The target is an acyl-CoA thioesterase from Bacteroidales, a type of enzyme that hydrolyses acyl-CoA thioesters.

Target sequence: MSTNRCEAGIETFRHHMPLQMRFNDIDMLGHLNNSVYLTFMDLAKARYFKAVNGDKEVDIRKMGVVIVNINANFCVPTFFNEEIAVETAAVAIGEKSITLEQRIYSVPDHQVKCSCRTIMAGFDIKTNTSMPISEEWVKKFESYEGRQLVKLKK

Starting design, an 87-residue minibinder: GLIEMAKEILEKFSKLIDKAKDEEEKELLSMAWLRSLAILHSLQNGKDAKEFVKRKKALMDEEMKQYGALEELLKMVDQFVEDYENQ

The site combines a hydrophobic surface, including target Ile60, Val66, Ile67, Phe123 and Ile125, with charged helical residues such as Asp42, Arg47 and Arg61. The binder meets it mainly through helix 2, while helix 1 reaches target Arg61. All structures and binding effects here are computed, not measured. Each candidate carries one edit to the template, the best binder so far.

## Candidate 1

His41 to Tyr, in helix 2, is predicted to weaken binding. Histidine rests against target Val66 and Phe123, and tyrosine extends that contact to Val68 and Ala121. Covering more surface brings no benefit here, and the starting design remains the template.

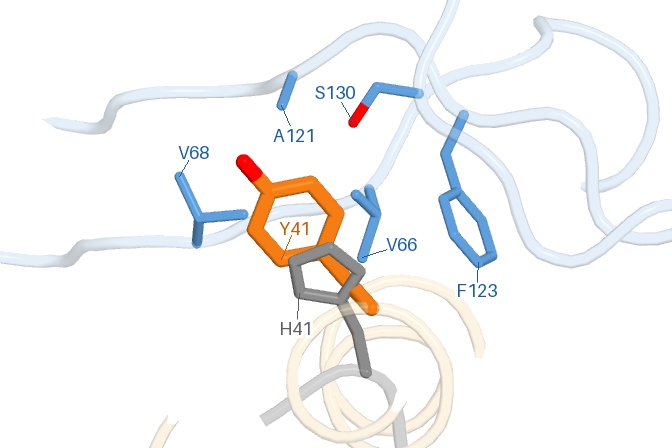
His41 to Tyr near target Val66, Val68, Ala121 and Phe123, with the old side chain gray, the new one orange and target residues blue. Here and below, any dashes link polar atoms that lie close in one sampled model; some don't hold up in repeat predictions, and the text doesn't count them.

## Candidate 2

Glu24 to Asp, in helix 2, is inferior by the score. Glutamate only grazes target Leu43 and Arg47, whereas aspartate forms a salt bridge with Arg47. Binder Glu27 meanwhile loses contact with target Leu43, which may outweigh the new charge pair.

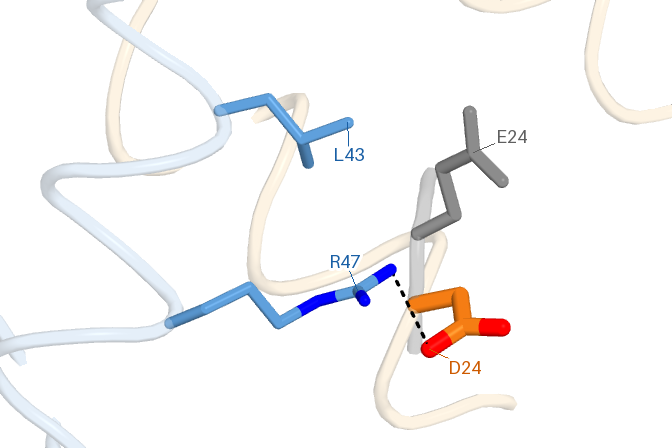
Glu24 to Asp beside target Leu43 and Arg47.

## Candidate 3

Changing Ala38 to Glu weakens predicted binding. Both side chains touch target Ile67 from helix 2. A carboxylate is costly to strip of water, and this hydrophobic neighbour probably offers little in return.

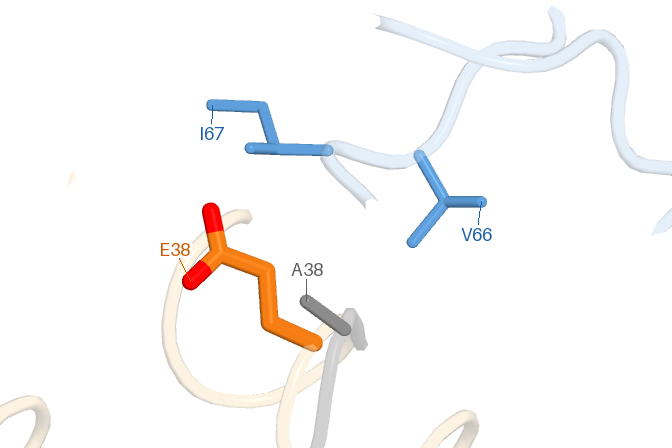
Ala38 to Glu with target Val66 and Ile67.

## Candidate 4

Leu37 to Pro is far inferior by the score. Proline still meets target Val66, Phe123 and Ile125, but the pose shifts, and binder Glu23 and Lys26 lose their salt bridges to target Lys50 and Glu57. Proline lacks a backbone amide hydrogen and likely distorts helix 2. A new backbone hydrogen bond between binder Leu34 and target Ile67 does not rescue it.

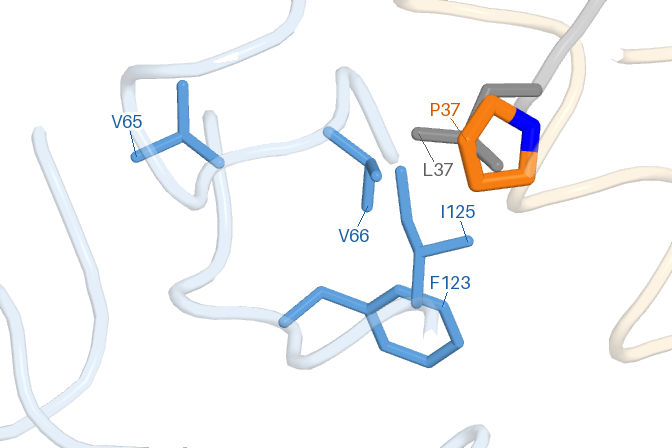
Leu37 to Pro among target Val66, Phe123 and Ile125.

## Candidate 5

With Glu27 to Leu, binding is predicted to weaken. This helix 2 position keeps its packing against target Leu43, Ala46 and Arg47 but gives up the Arg47 salt bridge, a plausible cause. Binder Leu28, Ser30 and Met31 also lose some packing.

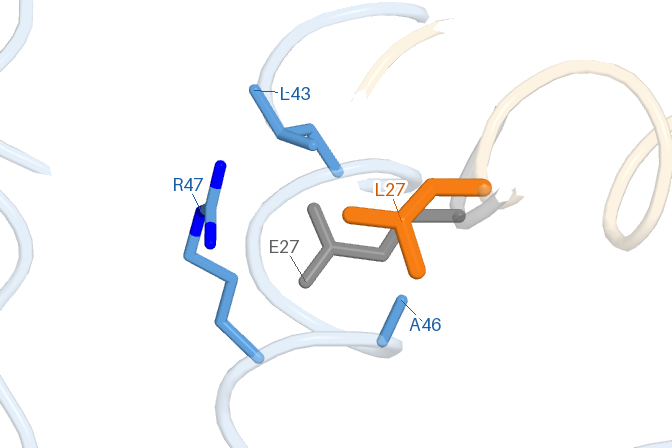
Glu27 to Leu beside target Leu43, Ala46 and Arg47.

## Candidate 6

Trp33 to Asp, in helix 2, is predicted to weaken binding greatly. Tryptophan lies against target Arg61 and Ile125, while the aspartate variant cannot be placed reliably. A small acid presumably cannot replace the broad indole surface, even near an arginine.

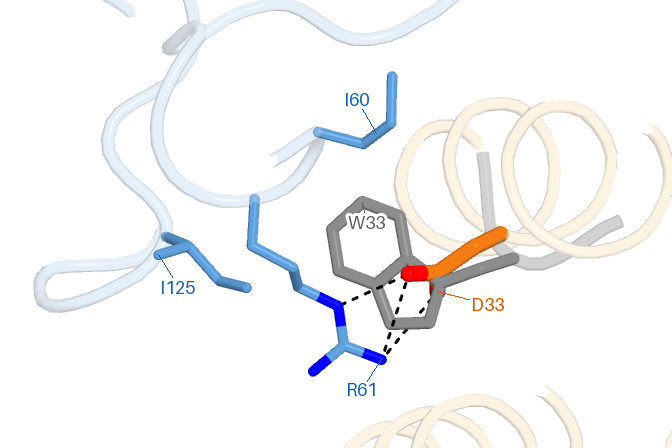
Trp33 to Asp with target Ile60, Arg61 and Ile125.

## Candidate 7

Leu37 to Phe gives a design that is far inferior by the score. Leucine nestles among target Val66, Phe123 and Ile125, but phenylalanine yields no dependable model of the complex. The rigid ring may be too bulky, suggesting that shape matters as well as hydrophobicity.

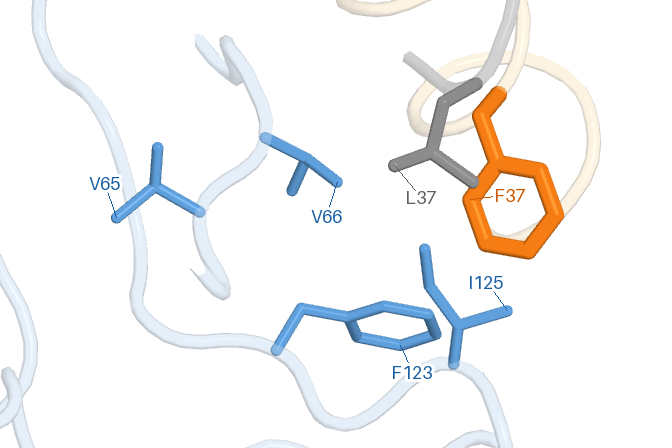
Leu37 to Phe among target Val66, Phe123 and Ile125.

## Candidate 8

His41 to Met is inferior by the score. Methionine keeps target Phe123 but loses Val66, and the salt bridges of binder Glu23 and Lys26 disappear. Extra packing by binder Leu28 and Met31 apparently fails to compensate.

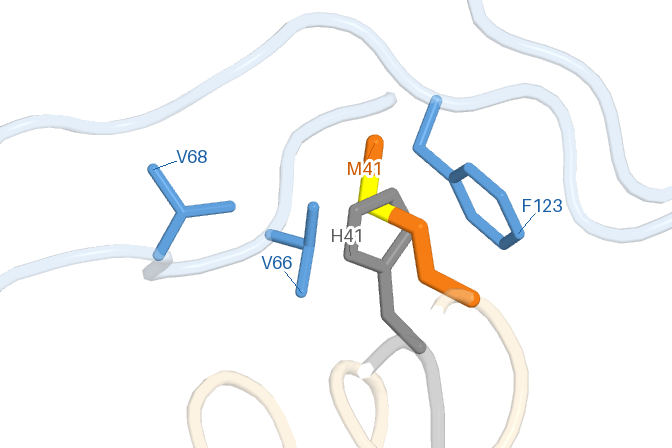
His41 to Met near target Val66, Val68 and Phe123.

## Candidate 9

Editing His41 to Phe is predicted to weaken binding. Like tyrosine, it adds target Val68 and Ala121 to the histidine's contacts. Every replacement at this position also leaves binder Glu23 near the like-charged target Glu57, so the compact, polar histidine may seat helix 2 better. The local contacts alone do not explain the preference.

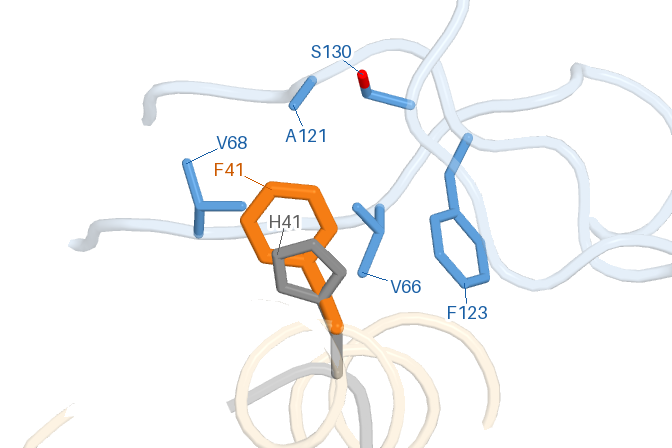
His41 to Phe near target Val66, Val68, Ala121 and Phe123.

## Candidate 10

Arg55 to His, in helix 3, is predicted to strengthen binding. Arginine has no consistent partner on the target, whereas histidine settles against target Leu38. Binder Trp33 also gains contact with target Ile60. A ring plausibly suits the leucine better than a long, charged chain does. This candidate becomes the template.

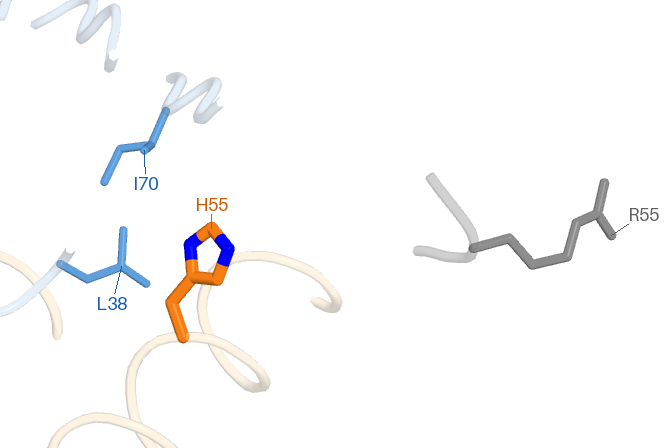
Arg55 to His near target Leu38 and Ile70, with the old binder overlaid on the new pose.

## Candidate 11

Trp33 to Phe sharply weakens predicted binding. The smaller ring retains target Arg61 and Ile125 but no longer reaches Ile60. Despite some gains elsewhere, binder Leu37 loses target Phe123, and binder Ala38 and Phe52 lose target Ile67. The full indole seems necessary to support the surrounding packing.

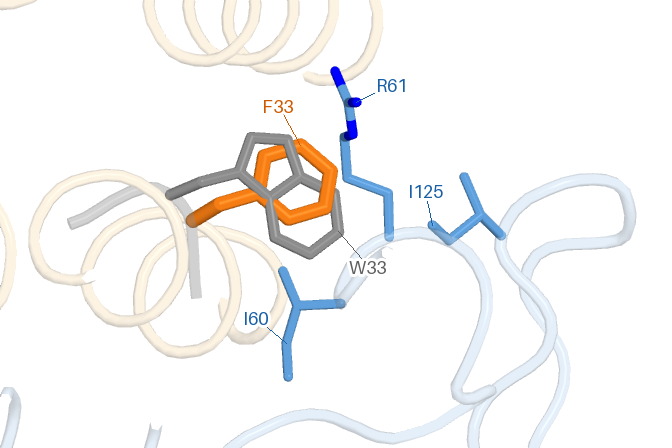
Trp33 to Phe with target Ile60, Arg61 and Ile125.

## Candidate 12

Gln66 to His, in helix 3, is inferior by the score. Glutamine hydrogen-bonds to target Arg22, which histidine hardly reaches. That loss may loosen the wider interface, since binder Trp33 and Phe52 also shed hydrophobic contacts.

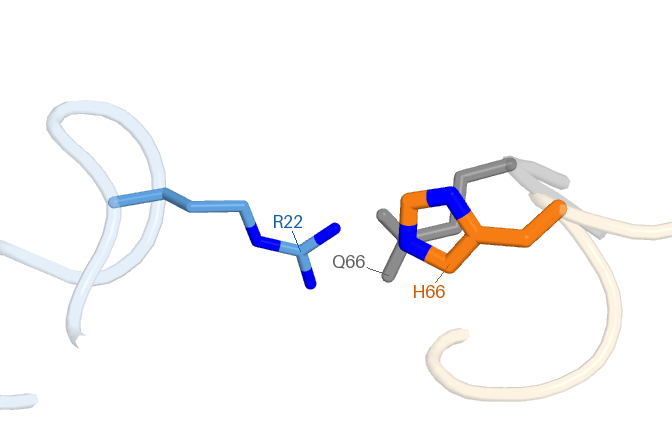
Gln66 to His beside target Arg22.

## Candidate 13

His55 to Tyr leaves predicted binding about the same. Either ring leans on target Leu38, consistent with a contact that needs packing more than a particular polar group. The template keeps His55.

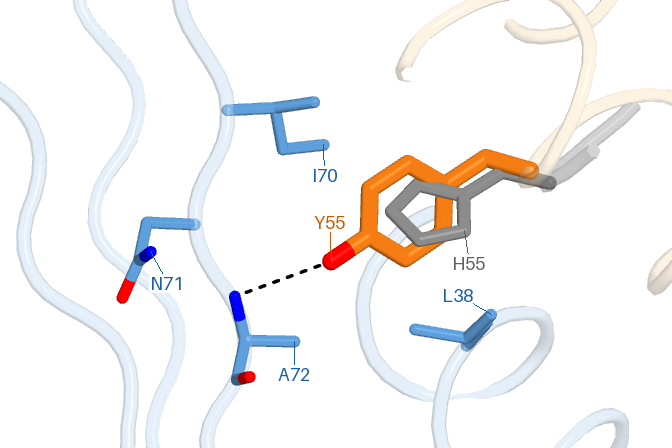
His55 to Tyr near target Leu38 and Ile70.

## Candidate 14

Glu23 to Lys, in helix 2, is roughly level with the template by the score and is not kept. A salt bridge to target Lys50 gives way to a positive charge near target Arg47 and Lys50. These contacts do not explain the tolerance, though water may screen the charges.

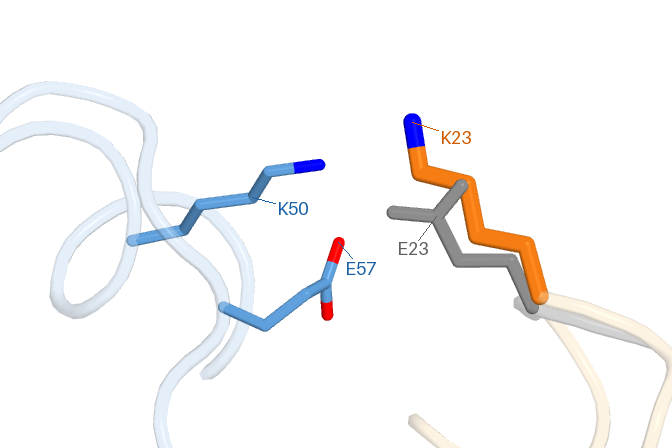
Glu23 to Lys with target Lys50 and Glu57.

## Candidate 15

Asp18 to Trp, in helix 1, is predicted to weaken binding severely. Aspartate forms a salt bridge with target Arg61, and with tryptophan the binder's placement becomes uncertain. The lost charge, the added bulk or both could be responsible.

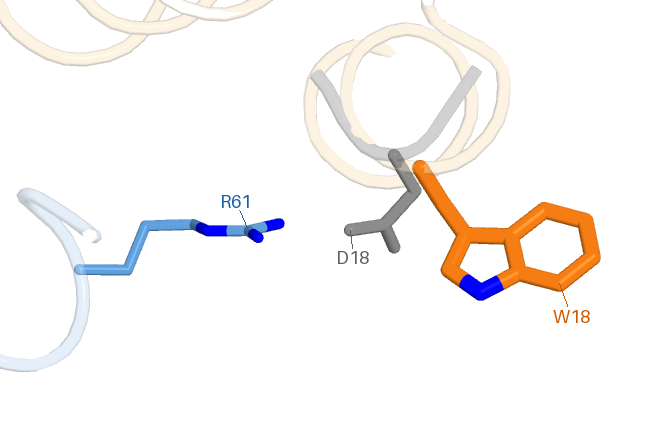
Asp18 to Trp beside target Arg61, with the variant overlaid on the earlier design's pose.

## Candidate 16

Leu59 to Thr, in helix 3, makes little difference by the score. Both residues touch target Leu38, so the smaller threonine appears sufficient for this contact. Leu59 stays in the template.

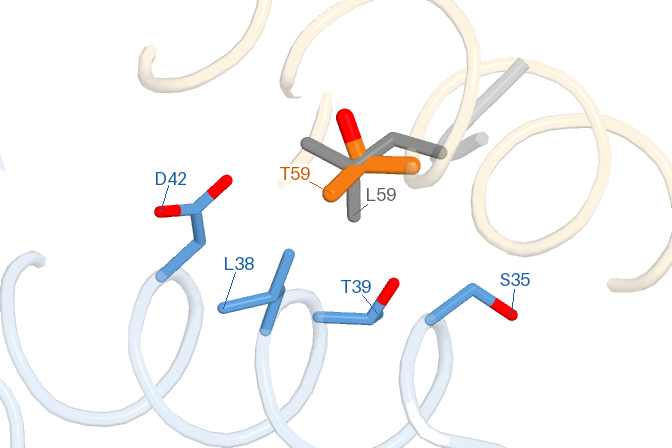
Leu59 to Thr near target Ser35, Leu38, Thr39 and Asp42.

## Candidate 17

Arg35 to Tyr, in helix 2, is superior by the score. Arginine forms a salt bridge with target Asp42 but sits near the positive Lys45. Tyrosine hydrogen-bonds to both and packs against target Asp42, Ile67 and Ile70, probably relieving repulsion while covering hydrophobic surface. Binder Lys54 now touches target Leu38, and binder His55 gains a hydrogen bond to target Asp42 and contact with Ile70. The edit is kept.

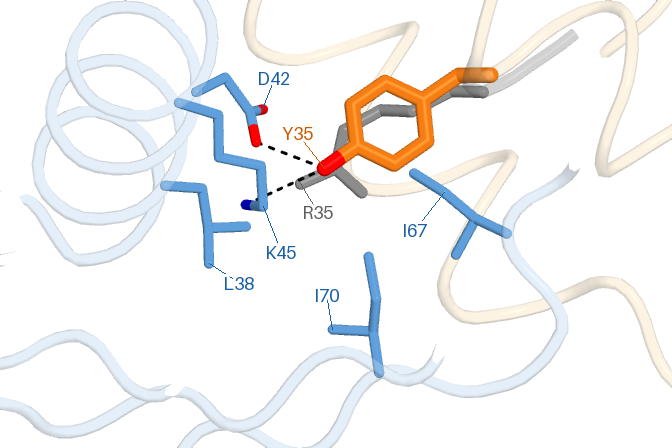
Arg35 to Tyr among target Asp42, Lys45, Ile67 and Ile70.

## The final design

Candidate 17, carrying Arg55 to His and Arg35 to Tyr, is the best overall. It is far superior to the start by the score, and its interface is predicted with confidence.

Final sequence: GLIEMAKEILEKFSKLIDKAKDEEEKELLSMAWLYSLAILHSLQNGKDAKEFVKHKKALMDEEMKQYGALEELLKMVDQFVEDYENQ

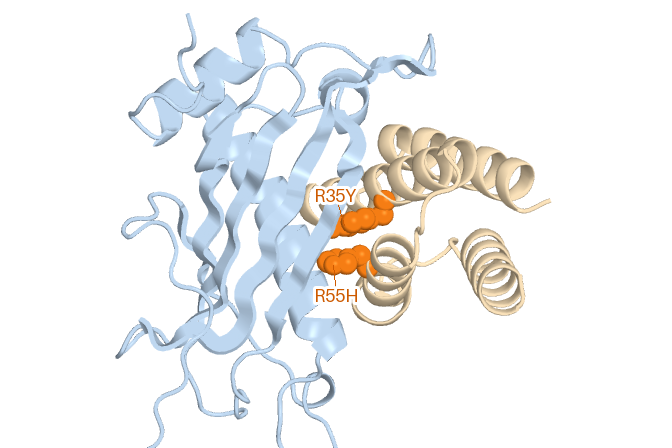
The final complex, with the target pale blue, the binder pale orange and the changed side chains, Tyr35 and His55, as orange spheres.

## What this target wants

The predictions favor a closely fitted helix 2 on the target's hydrophobic surface: a large indole at binder position 33, leucine at 37, alanine rather than an acid at 38, and histidine at 41. They also favor tyrosine over arginine at 35, where opposite target charges adjoin isoleucines, and a ring at 55 against target Leu38.

Around this core, the preferred polar pairs are binder Asp18 with target Arg61, binder Glu27 with target Arg47 and, where tested, binder Gln66 with target Arg22. Binder position 24 does better with glutamate than aspartate, while 23 and 59 tolerate the edits tried. The changes to avoid most, given their large predicted losses, are shrinking binder Trp33, putting proline or phenylalanine at 37, and replacing Asp18 with a bulky, uncharged ring.